# Fitting a helical minibinder to the strands of a single-stranded DNA-binding protein

The chemical problem at this site is how to cover aromatic and aliphatic side chains on a set of β strands while satisfying the charged and hydrogen-bonding groups around them. The target is a single-stranded DNA-binding protein from Enterobacterales, possibly just one domain of it, and the binder is a helical miniprotein of 72 residues. Nothing here is measured in the lab: structures and binding effects alike are computational predictions.

Target sequence: MNKTHPNKEIYMSNAFHFSGRLSLTPSMKPGDKVLKFTLLRNEPGRRGEEGGQREMKTISIQFTAFGQTAEQIAKHCRKGDQLIIDSHIENNNYTDANQNQVYGFSFIVDKFEFGAPGSEKRQELESRQQQ

Starting binder: SNEEELEAIRDKFLKQFIVYMVQYYIENGIQVDEKLVRKYAKRFNEAMKSGDPVEAFNRIFREFVREVKRNQ

The two are predicted to dock like this:
Amino acid sequence: MNKTHPNKEIYMSNAFHFSGRLSLTPSMKPGDKVLKFTLLRNEPGRRGEEGGQREMKTISIQFTAFGQTAEQIAKHCRKGDQLIIDSHIENNNYTDANQNQVYGFSFIVDKFEFGAPGSEKRQELESRQQQ
Amino acid sequence: SNEEELEAIRDKFLKQFIVYMVQYYIENGIQVDEKLVRKYAKRFNEAMKSGDPVEAFNRIFREFVREVKRNQ
């Protein structure tokens, strides 16, 4: 028998931990069920050989949150605020207007934590404290 | 039906493949290129229909990695 043996299932972790700062203040209209937001994180680039200057690069990831998670993020966060995200990937396949099959994906927020506030949030908090 | 079962199996492999590609980007500190992910997800989905899904997974993933490296 020369057929390829069935391999064991390919095992992989579908858990993505990421922290970064909001690119924009998130907002939800009344009745919205989903919030999409983008986190930015600066990372050092690949180190060159001796003496090379590293280029900083910005990594951005768009997240999708639902329900209470979405509401809490939209209610409390401002541009520049840090969030710490536990997420997973879901498929988002569809057929576009030209009848092409698109195999998309989304990062879905499972849990989050508030991190360091950005400058807008700090100013807001300081203003309330003075009053 | 048998067709529904086969489609579910392929969808599971496709999701796993996308997770592997995104993990490659994240683990290497590279910005996720959604266009490239979609391109290789499509190629993998097509390859699964004509052969062994695990063989296709490994082959198409190697091609993906090569293209990511070329784009660096």
């Amino acid at each position: 028998m020369n057929k390829t043996h069935p391999n064991k299932e390919i095992y992989m972790s579908n858990a993505f931990h990421f922290s970064g700062r909001l690119s924009l203040t998130p907002s939800m209209k009344p009745g919205d069920k989903v919030l999409k937001f983008t986190l930015l994180r600066n990372e050092p680039g690949r180190r060159g050989e001796e003496g090379g200057q590293r280029e900083m690069k910005t990594i951005s990831i768009q997240f999708t949150a639902f329900g209470q998670t979405a509401e809490q993020i939209a209610k409390h966060c401002r541009k520049g605020d840090q969030l710490i995200i536990d997420s997973h990937i879901e498929n988002n396949n569809y057929t576009d207007a030209n009848q092409n099959q698109v195999y998309g994906f989304s990062f879905i927020v499972d849990k989050f934590e508030f991190g360091a506030p950005g400058s807008e949030k700090r100013q807001e908090l300081e203003s309330r404290q003075q009053q | 039906s048998n067709e529904e079962e086969l489609e579910a199996i392929r969808d599971k492999f496709l999701k796993q493949f996308i997770v592997y590609m995104v993990q490659y980007y994240i683990e290497n500190g590279i910005q996720v290129d959604e266009k490239l992910v979609r391109k290789y997800a499509k190629r993998f989905n097509e390859a699964m229909k004509s052969g062994d899904p695990v063989e296709a997974f490994n082959r198409i993933f190697r091609e993906f990695v090569r293209e990511v490296k070329r784009n660096q």

In the starting model, binder helix 1 lays I18, V19, V22 and I26 across a hydrophobic patch that includes target F16, I61, I89, F105 and F107. Helix 2 runs past target Y103 and F105, while helix 3 makes little contact. Each round modifies the current lead, meaning the best design so far, and is compared with it. All substitutions are in the binder, and target residues are labelled as such.

## Helix 1 and the loop that follows it

Round 1 changes Q to Y at position 16 and Q to H at position 31, and the design ranks far lower. Q16, in helix 1, hydrogen bonds to the backbone of target I10 and rests against target M12. Q31, in the loop, bonds to both the backbone and side chain of target S60. Rings may be unable to reproduce glutamine's bonding geometry, but the variant has no reliable pose to inspect.

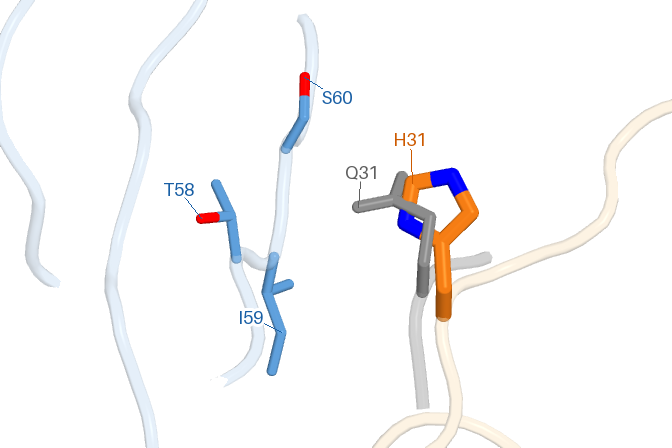
Q to H at position 31, with the old side chain in gray, the new one in orange and target T58, I59 and S60 in blue. Only one of the repeated predictions is pictured each time, with dashes for its possible hydrogen bonds; the text goes by what most predictions agree on, which may be fewer bonds.

In round 2, Q to L at position 31 and R to K at position 38 make the modelled interaction much weaker. Leucine's side chain cannot hydrogen bond to target S60, and lysine lacks the flat guanidinium group of R38, which lies in helix 2 against target Y103 and G104. Either change could be why the binder no longer docks convincingly.

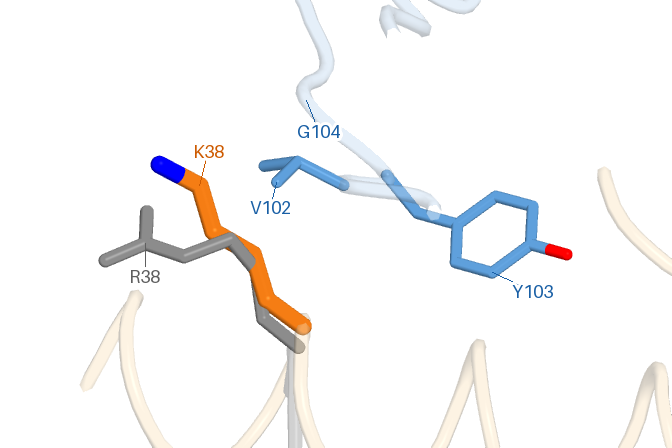
R to K at position 38, beside target V102, Y103 and G104.

Round 3 pairs F to Q at position 13 with K to P at position 15, and is predicted to be very damaging. F13 only grazes target I10, whereas K15 forms a salt bridge with target E90 and leans on target N91. Proline removes that charge and probably distorts helix 1, since it lacks a backbone NH. No dependable pose emerges.

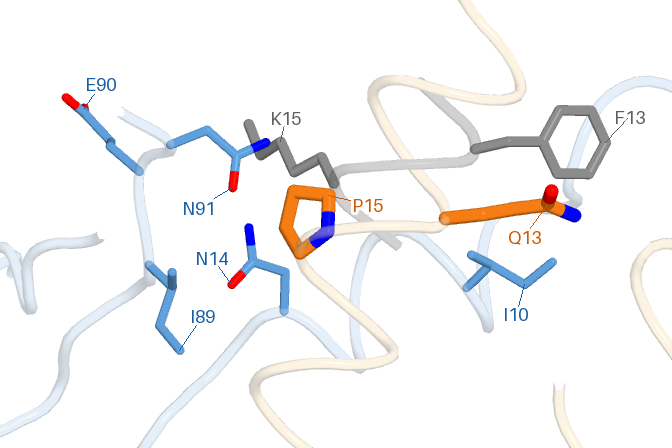
K to P at position 15 and F to Q at position 13, with target I10, N14, I89, E90 and N91.

With Q to K at position 16 and N to E at position 58, round 4 ranks far higher and becomes the current lead. K16 keeps the hydrogen bond to the backbone of target I10 but gives up target M12. Position 58, in helix 3, has no persistent target contact before or after, and elsewhere R38 picks up target V102. These small differences do not explain so large a gain, and neither substitution can be credited alone.

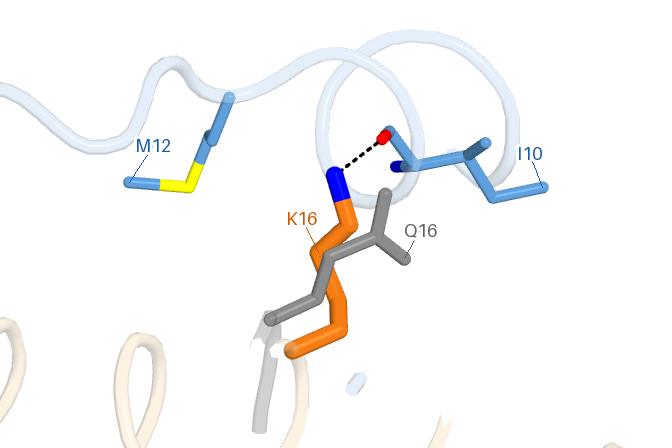
Q to K at position 16, near target I10 and M12.

Round 5 brings I to R at position 26 and Q to T at position 72, and the modelled interaction weakens sharply. In the current lead, I26 sits against target F16 and F107, while the terminal Q72 merely brushes target K57. Placing a charge among aromatic side chains is the likelier problem, although the variant cannot be positioned with confidence.

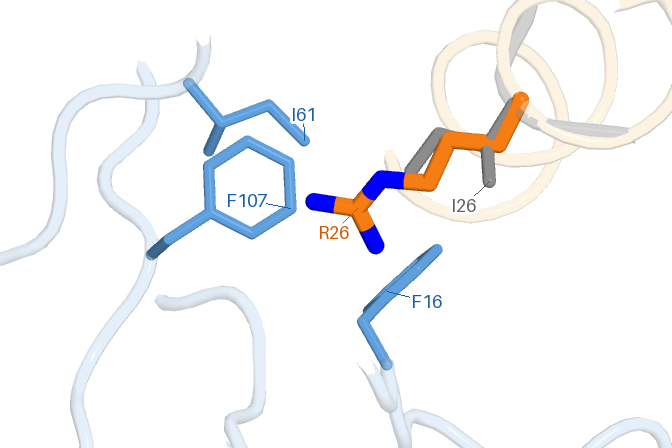
I to R at position 26, overlaid on the earlier pose with target F16, I61 and F107.

Round 6, K to R at position 15 with V to L at position 37, ranks much lower. Arginine keeps the charge that pairs with target E90 but changes its shape and reach, and leucine adds bulk where V37 meets target F105. The lack of a trustworthy pose suggests that at least one of these sites needs a close geometric fit.

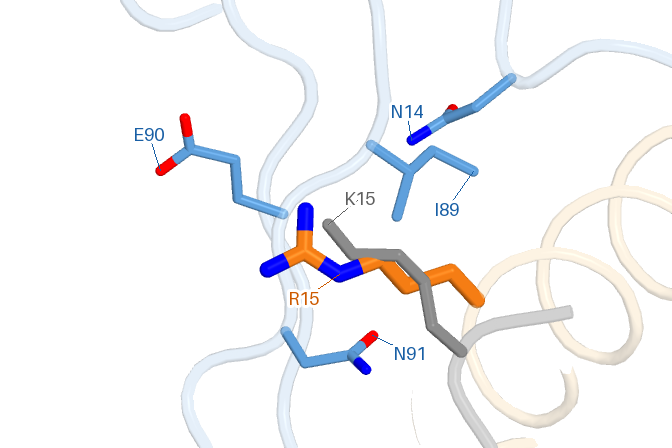
K to R at position 15, among target N14, I89, E90 and N91.

## Helix 3 and the rim of the interface

In round 7, D to H at position 11 and F to W at position 61 are predicted to be strongly damaging. Position 11, in helix 1, trades a glancing contact with target N91 for one with target N93. Neither residue at position 61 steadily touches the target, yet the binder shifts and R38 loses target V102. The larger ring may disturb how the helices fit together.

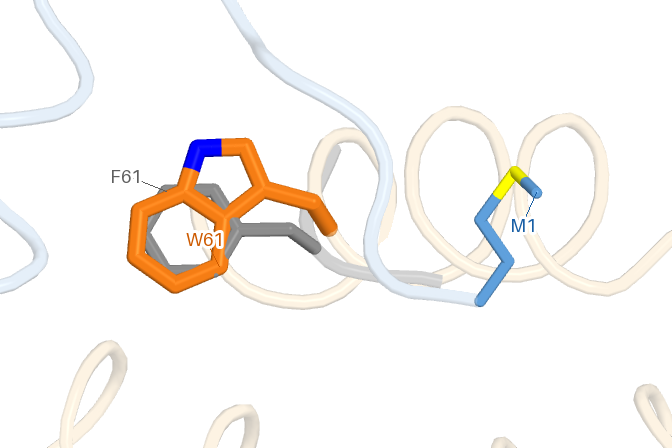
F to W at position 61, shown with target M1.

Round 8 changes only V to D at position 54, and the design ranks higher, so D54 is carried forward. Although V54 touches target N7 in the starting model, it has no lasting contact by this stage, and aspartate gains none. A carboxylate may suit an exposed part of helix 3 better than valine does, but the contacts offer no explanation.

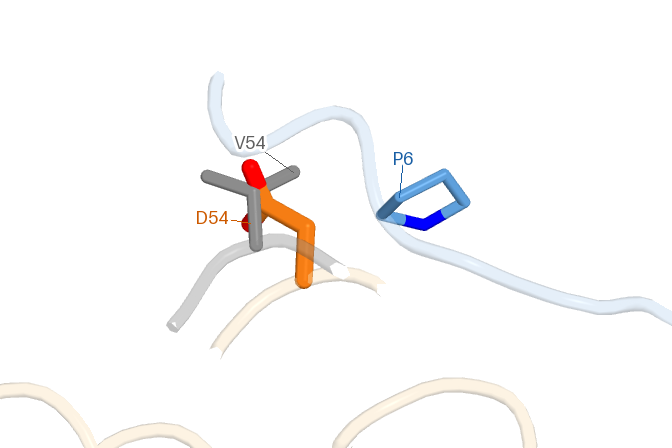
V to D at position 54, shown with target P6.

## The loop and the hydrophobic patch

Q to T at position 31, alone in round 9, makes the modelled interaction far weaker. Q31 in the current lead hydrogen bonds to the backbone of target S60, and the variant has no well-defined pose. Threonine is polar too, but shorter and branched, so reach probably matters as well as polarity.

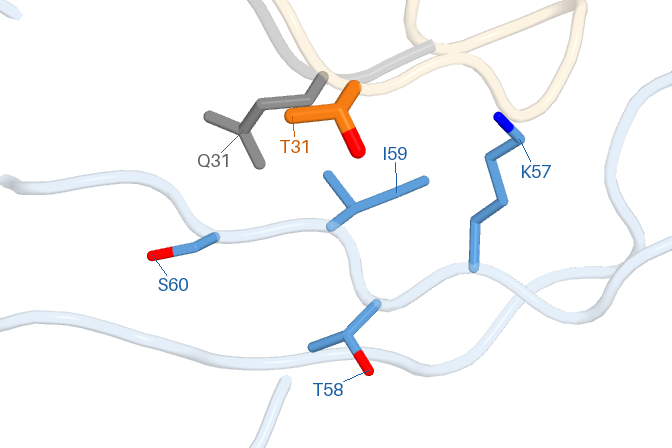
Q to T at position 31, alongside target K57, T58, I59 and S60.

Round 10 combines I to V at position 26 with Q to T at position 31 and ranks far lower. T31 loses the bond to target S60 and only skims target T58. V26 keeps target F16 but exchanges target I61 for target F18. In the shifted pose, K15, I18 and R38 gain contacts, while V19 leaves target N14 and V22 leaves target I89 and F105.

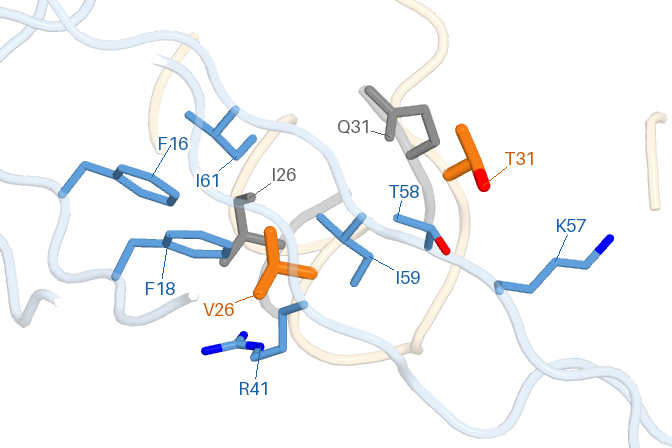
I to V at position 26 and Q to T at position 31, with target F16, F18, T58, I59 and I61.

Round 11 isolates I to V at position 26, which ranks lower, though less severely. V26 again meets target F18 in place of target I61. Despite gains elsewhere, V19, V22 and R38 lose target N14, I89 and V102, respectively. Isoleucine's extra carbon seems to fit this end of the patch better, and the comparison points to T31 for the larger drop in round 10.

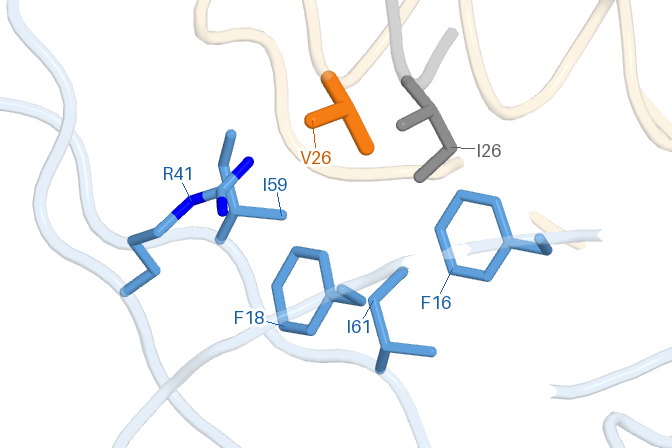
I to V at position 26, with target F16, F18, R41, I59 and I61.

In round 12, E to D at position 27 and E to D at position 58 greatly weaken the modelled interaction. E27, in helix 1, has no regular target partner, and E58 just grazes target P6. The aspartates form salt bridges, D27 with target R122 and D58 with target R128, but in a different binding pose. New ion pairs need not help when they come at the cost of the existing arrangement.

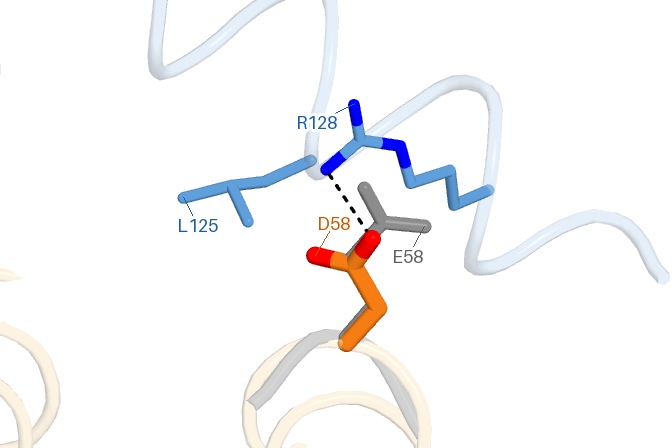
E to D at position 58, with the old binder laid onto the new pose near target L125 and R128.

Round 13 substitutes I to W at position 18 and is predicted to be highly damaging. I18 nestles against target F105, and the tryptophan variant finds no convincing placement. An aromatic partner might seem a good match for phenylalanine, but the indole is probably too large for this space.

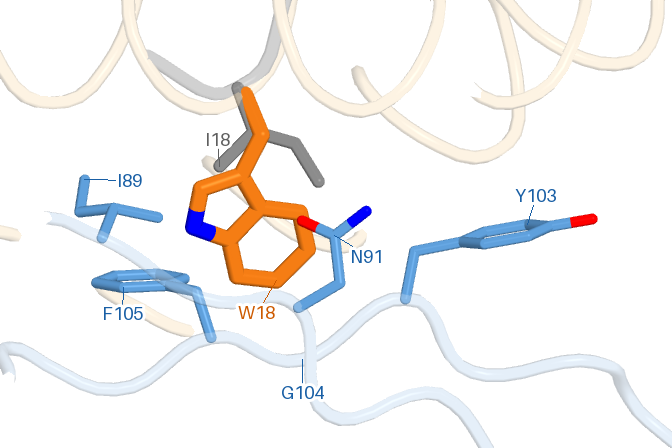
I to W at position 18, overlaid on the earlier pose with target I89, N91, Y103 and F105.

Round 14 changes Q to H at position 31 and K to M at position 42, and ranks much lower. H31 touches target S60 without the hydrogen bond, while M42 keeps lysine's contact with target Y103. As the binder shifts, I18 and I26 gain neighbours, but L14 loses target Y103 and V19 loses target N14 and F16. Blaming the missing bond fits the other position 31 variants, though M42 may contribute.

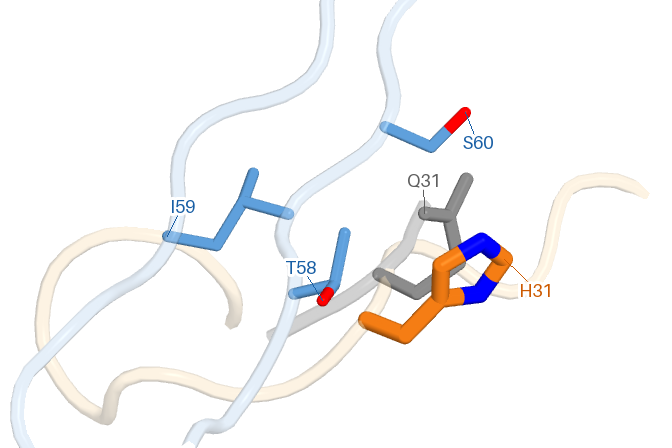
Q to H at position 31, next to target T58, I59 and S60.

## Along helix 3

R to H at position 62, in round 15, is predicted to be tolerated: it ranks about the same, and the current lead stays. Neither side chain makes sustained contact with the target, which plausibly accounts for the indifference.

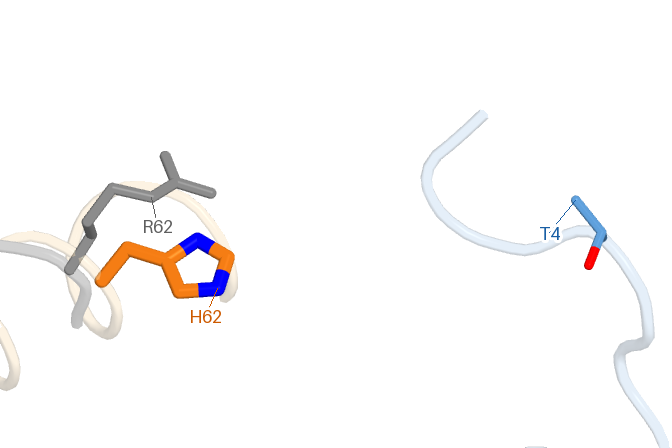
R to H at position 62, shown with target T4.

In round 16, F to V at position 61 makes the modelled interaction weaker. Neither residue holds a target contact, yet the pose moves. L14 loses target Y103 and V19 loses target N14 and F16, despite new contacts for K15, I18 and R38. Since designs with a larger or smaller residue here both shift, F61 may support the binder's own fold.

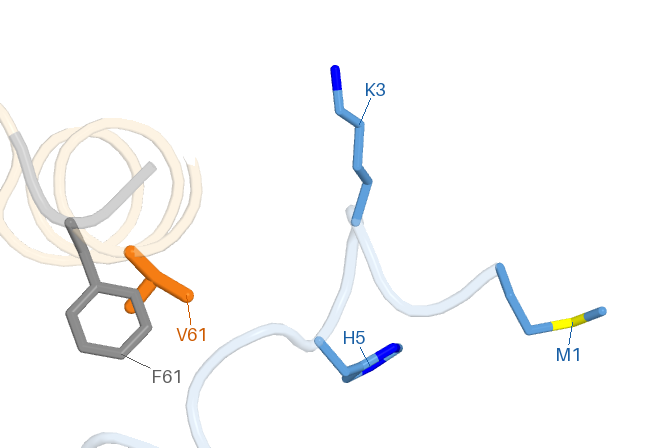
F to V at position 61, with target M1, K3 and H5.

## Around target Y103 and E90

Round 17 makes I to L at position 30 and N to Y at position 45, ranks higher and becomes the current lead. In the loop, L30 brushes target I59 just as isoleucine does. In helix 2, Y45 gives up asparagine's hydrogen bond to target Y103 but stays against it. Meanwhile I18 gains target I89 and I26 loses target F16. Contact between the aromatic rings could explain the gain, but the substitutions are not tested separately.

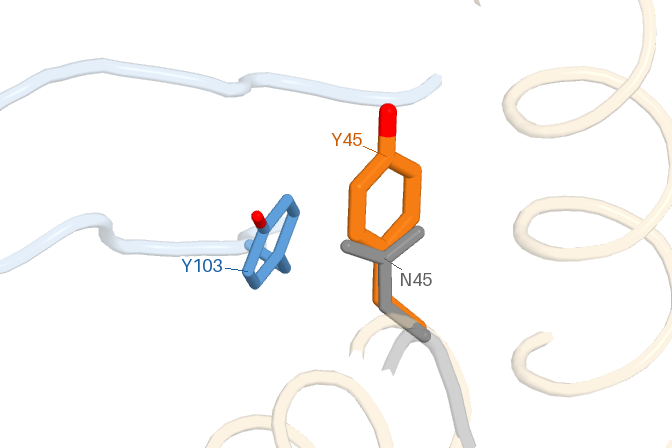
N to Y at position 45, beside target Y103.

Round 18, K to L at position 15 with R to S at position 38, is predicted to be severely damaging. Leucine cannot form the salt bridge to target E90, and serine may be too short to reach target G104 as R38 does. With no credible pose, the two effects remain inferences.

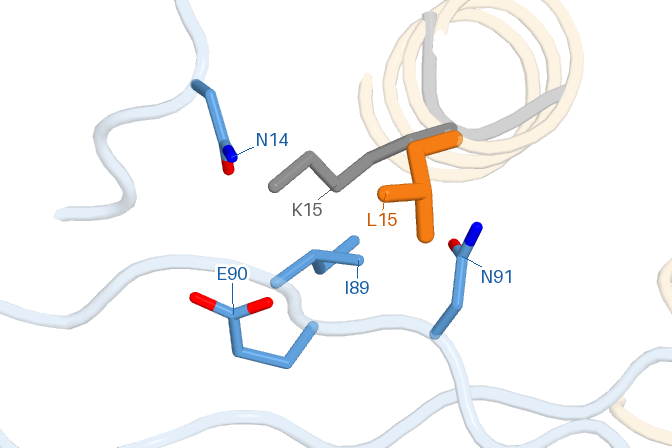
K to L at position 15, overlaid on the earlier pose with target N14, I89, E90 and N91.

In round 19, K to L at position 15 and Y to F at position 45 rank far lower. Phenylalanine retains a ring that could meet target Y103, whereas leucine again removes the partner of target E90. The pose is unreliable here too, making the lost charge the main suspect without clearing the lost hydroxyl.

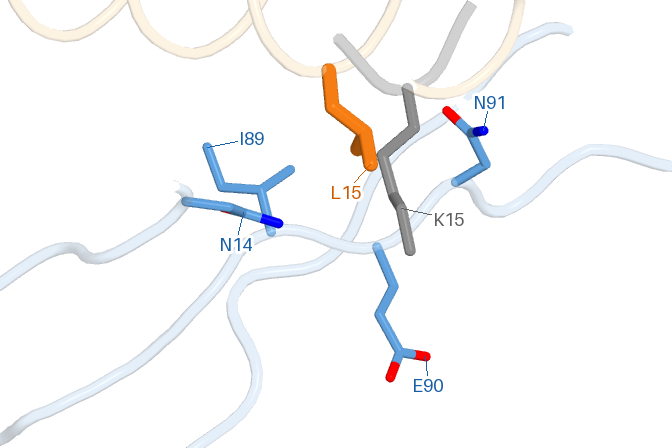
K to L at position 15, with target N14, I89, E90 and N91.

## The interface as a whole

The best design comes from round 17. It carries K16, L30, Y45, D54 and E58, ranks far higher than the start and has a confidently predicted interface.

Final binder: SNEEELEAIRDKFLKKFIVYMVQYYIENGLQVDEKLVRKYAKRFYEAMKSGDPDEAFERIFREFVREVKRNQ

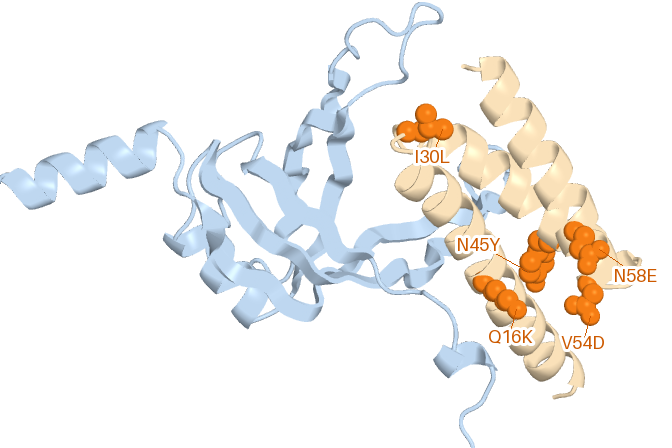
The final complex, with the target in pale blue, the binder in pale orange and side chains that differ from the start as orange spheres.

The predictions favor moderately sized aliphatic side chains over the target's hydrophobic patch. Binder I18, V19 and V22 together cover target F16, I89, F105 and F107, and E34 and V37 also meet target F105. Isoleucine is preferred to valine at position 26, although it is not a steady contact in the final model. Target Y103 is surrounded by binder L14, K42 and the aromatic Y45, with R38 against the adjacent target G104.

Around that patch, the models favor polar side chains with enough reach: lysine at position 15 for target E90, and glutamine at position 31 for target S60. Every design replacing either ranks far lower, though K15 is never changed alone. Binder D11 adds hydrogen bonds to target N91 and N93, and Q23 bonds to the backbone of target S13. Away from the interface, the predictions prefer aspartate at position 54 and phenylalanine at position 61, along with K16 and E58 as a pair.

On this computed evidence, avoid a bulky ring at position 18, a smaller or charged residue at position 26, proline within helix 1, and any substitution that gives up the salt bridge to target E90 or the hydrogen bonding to target S60.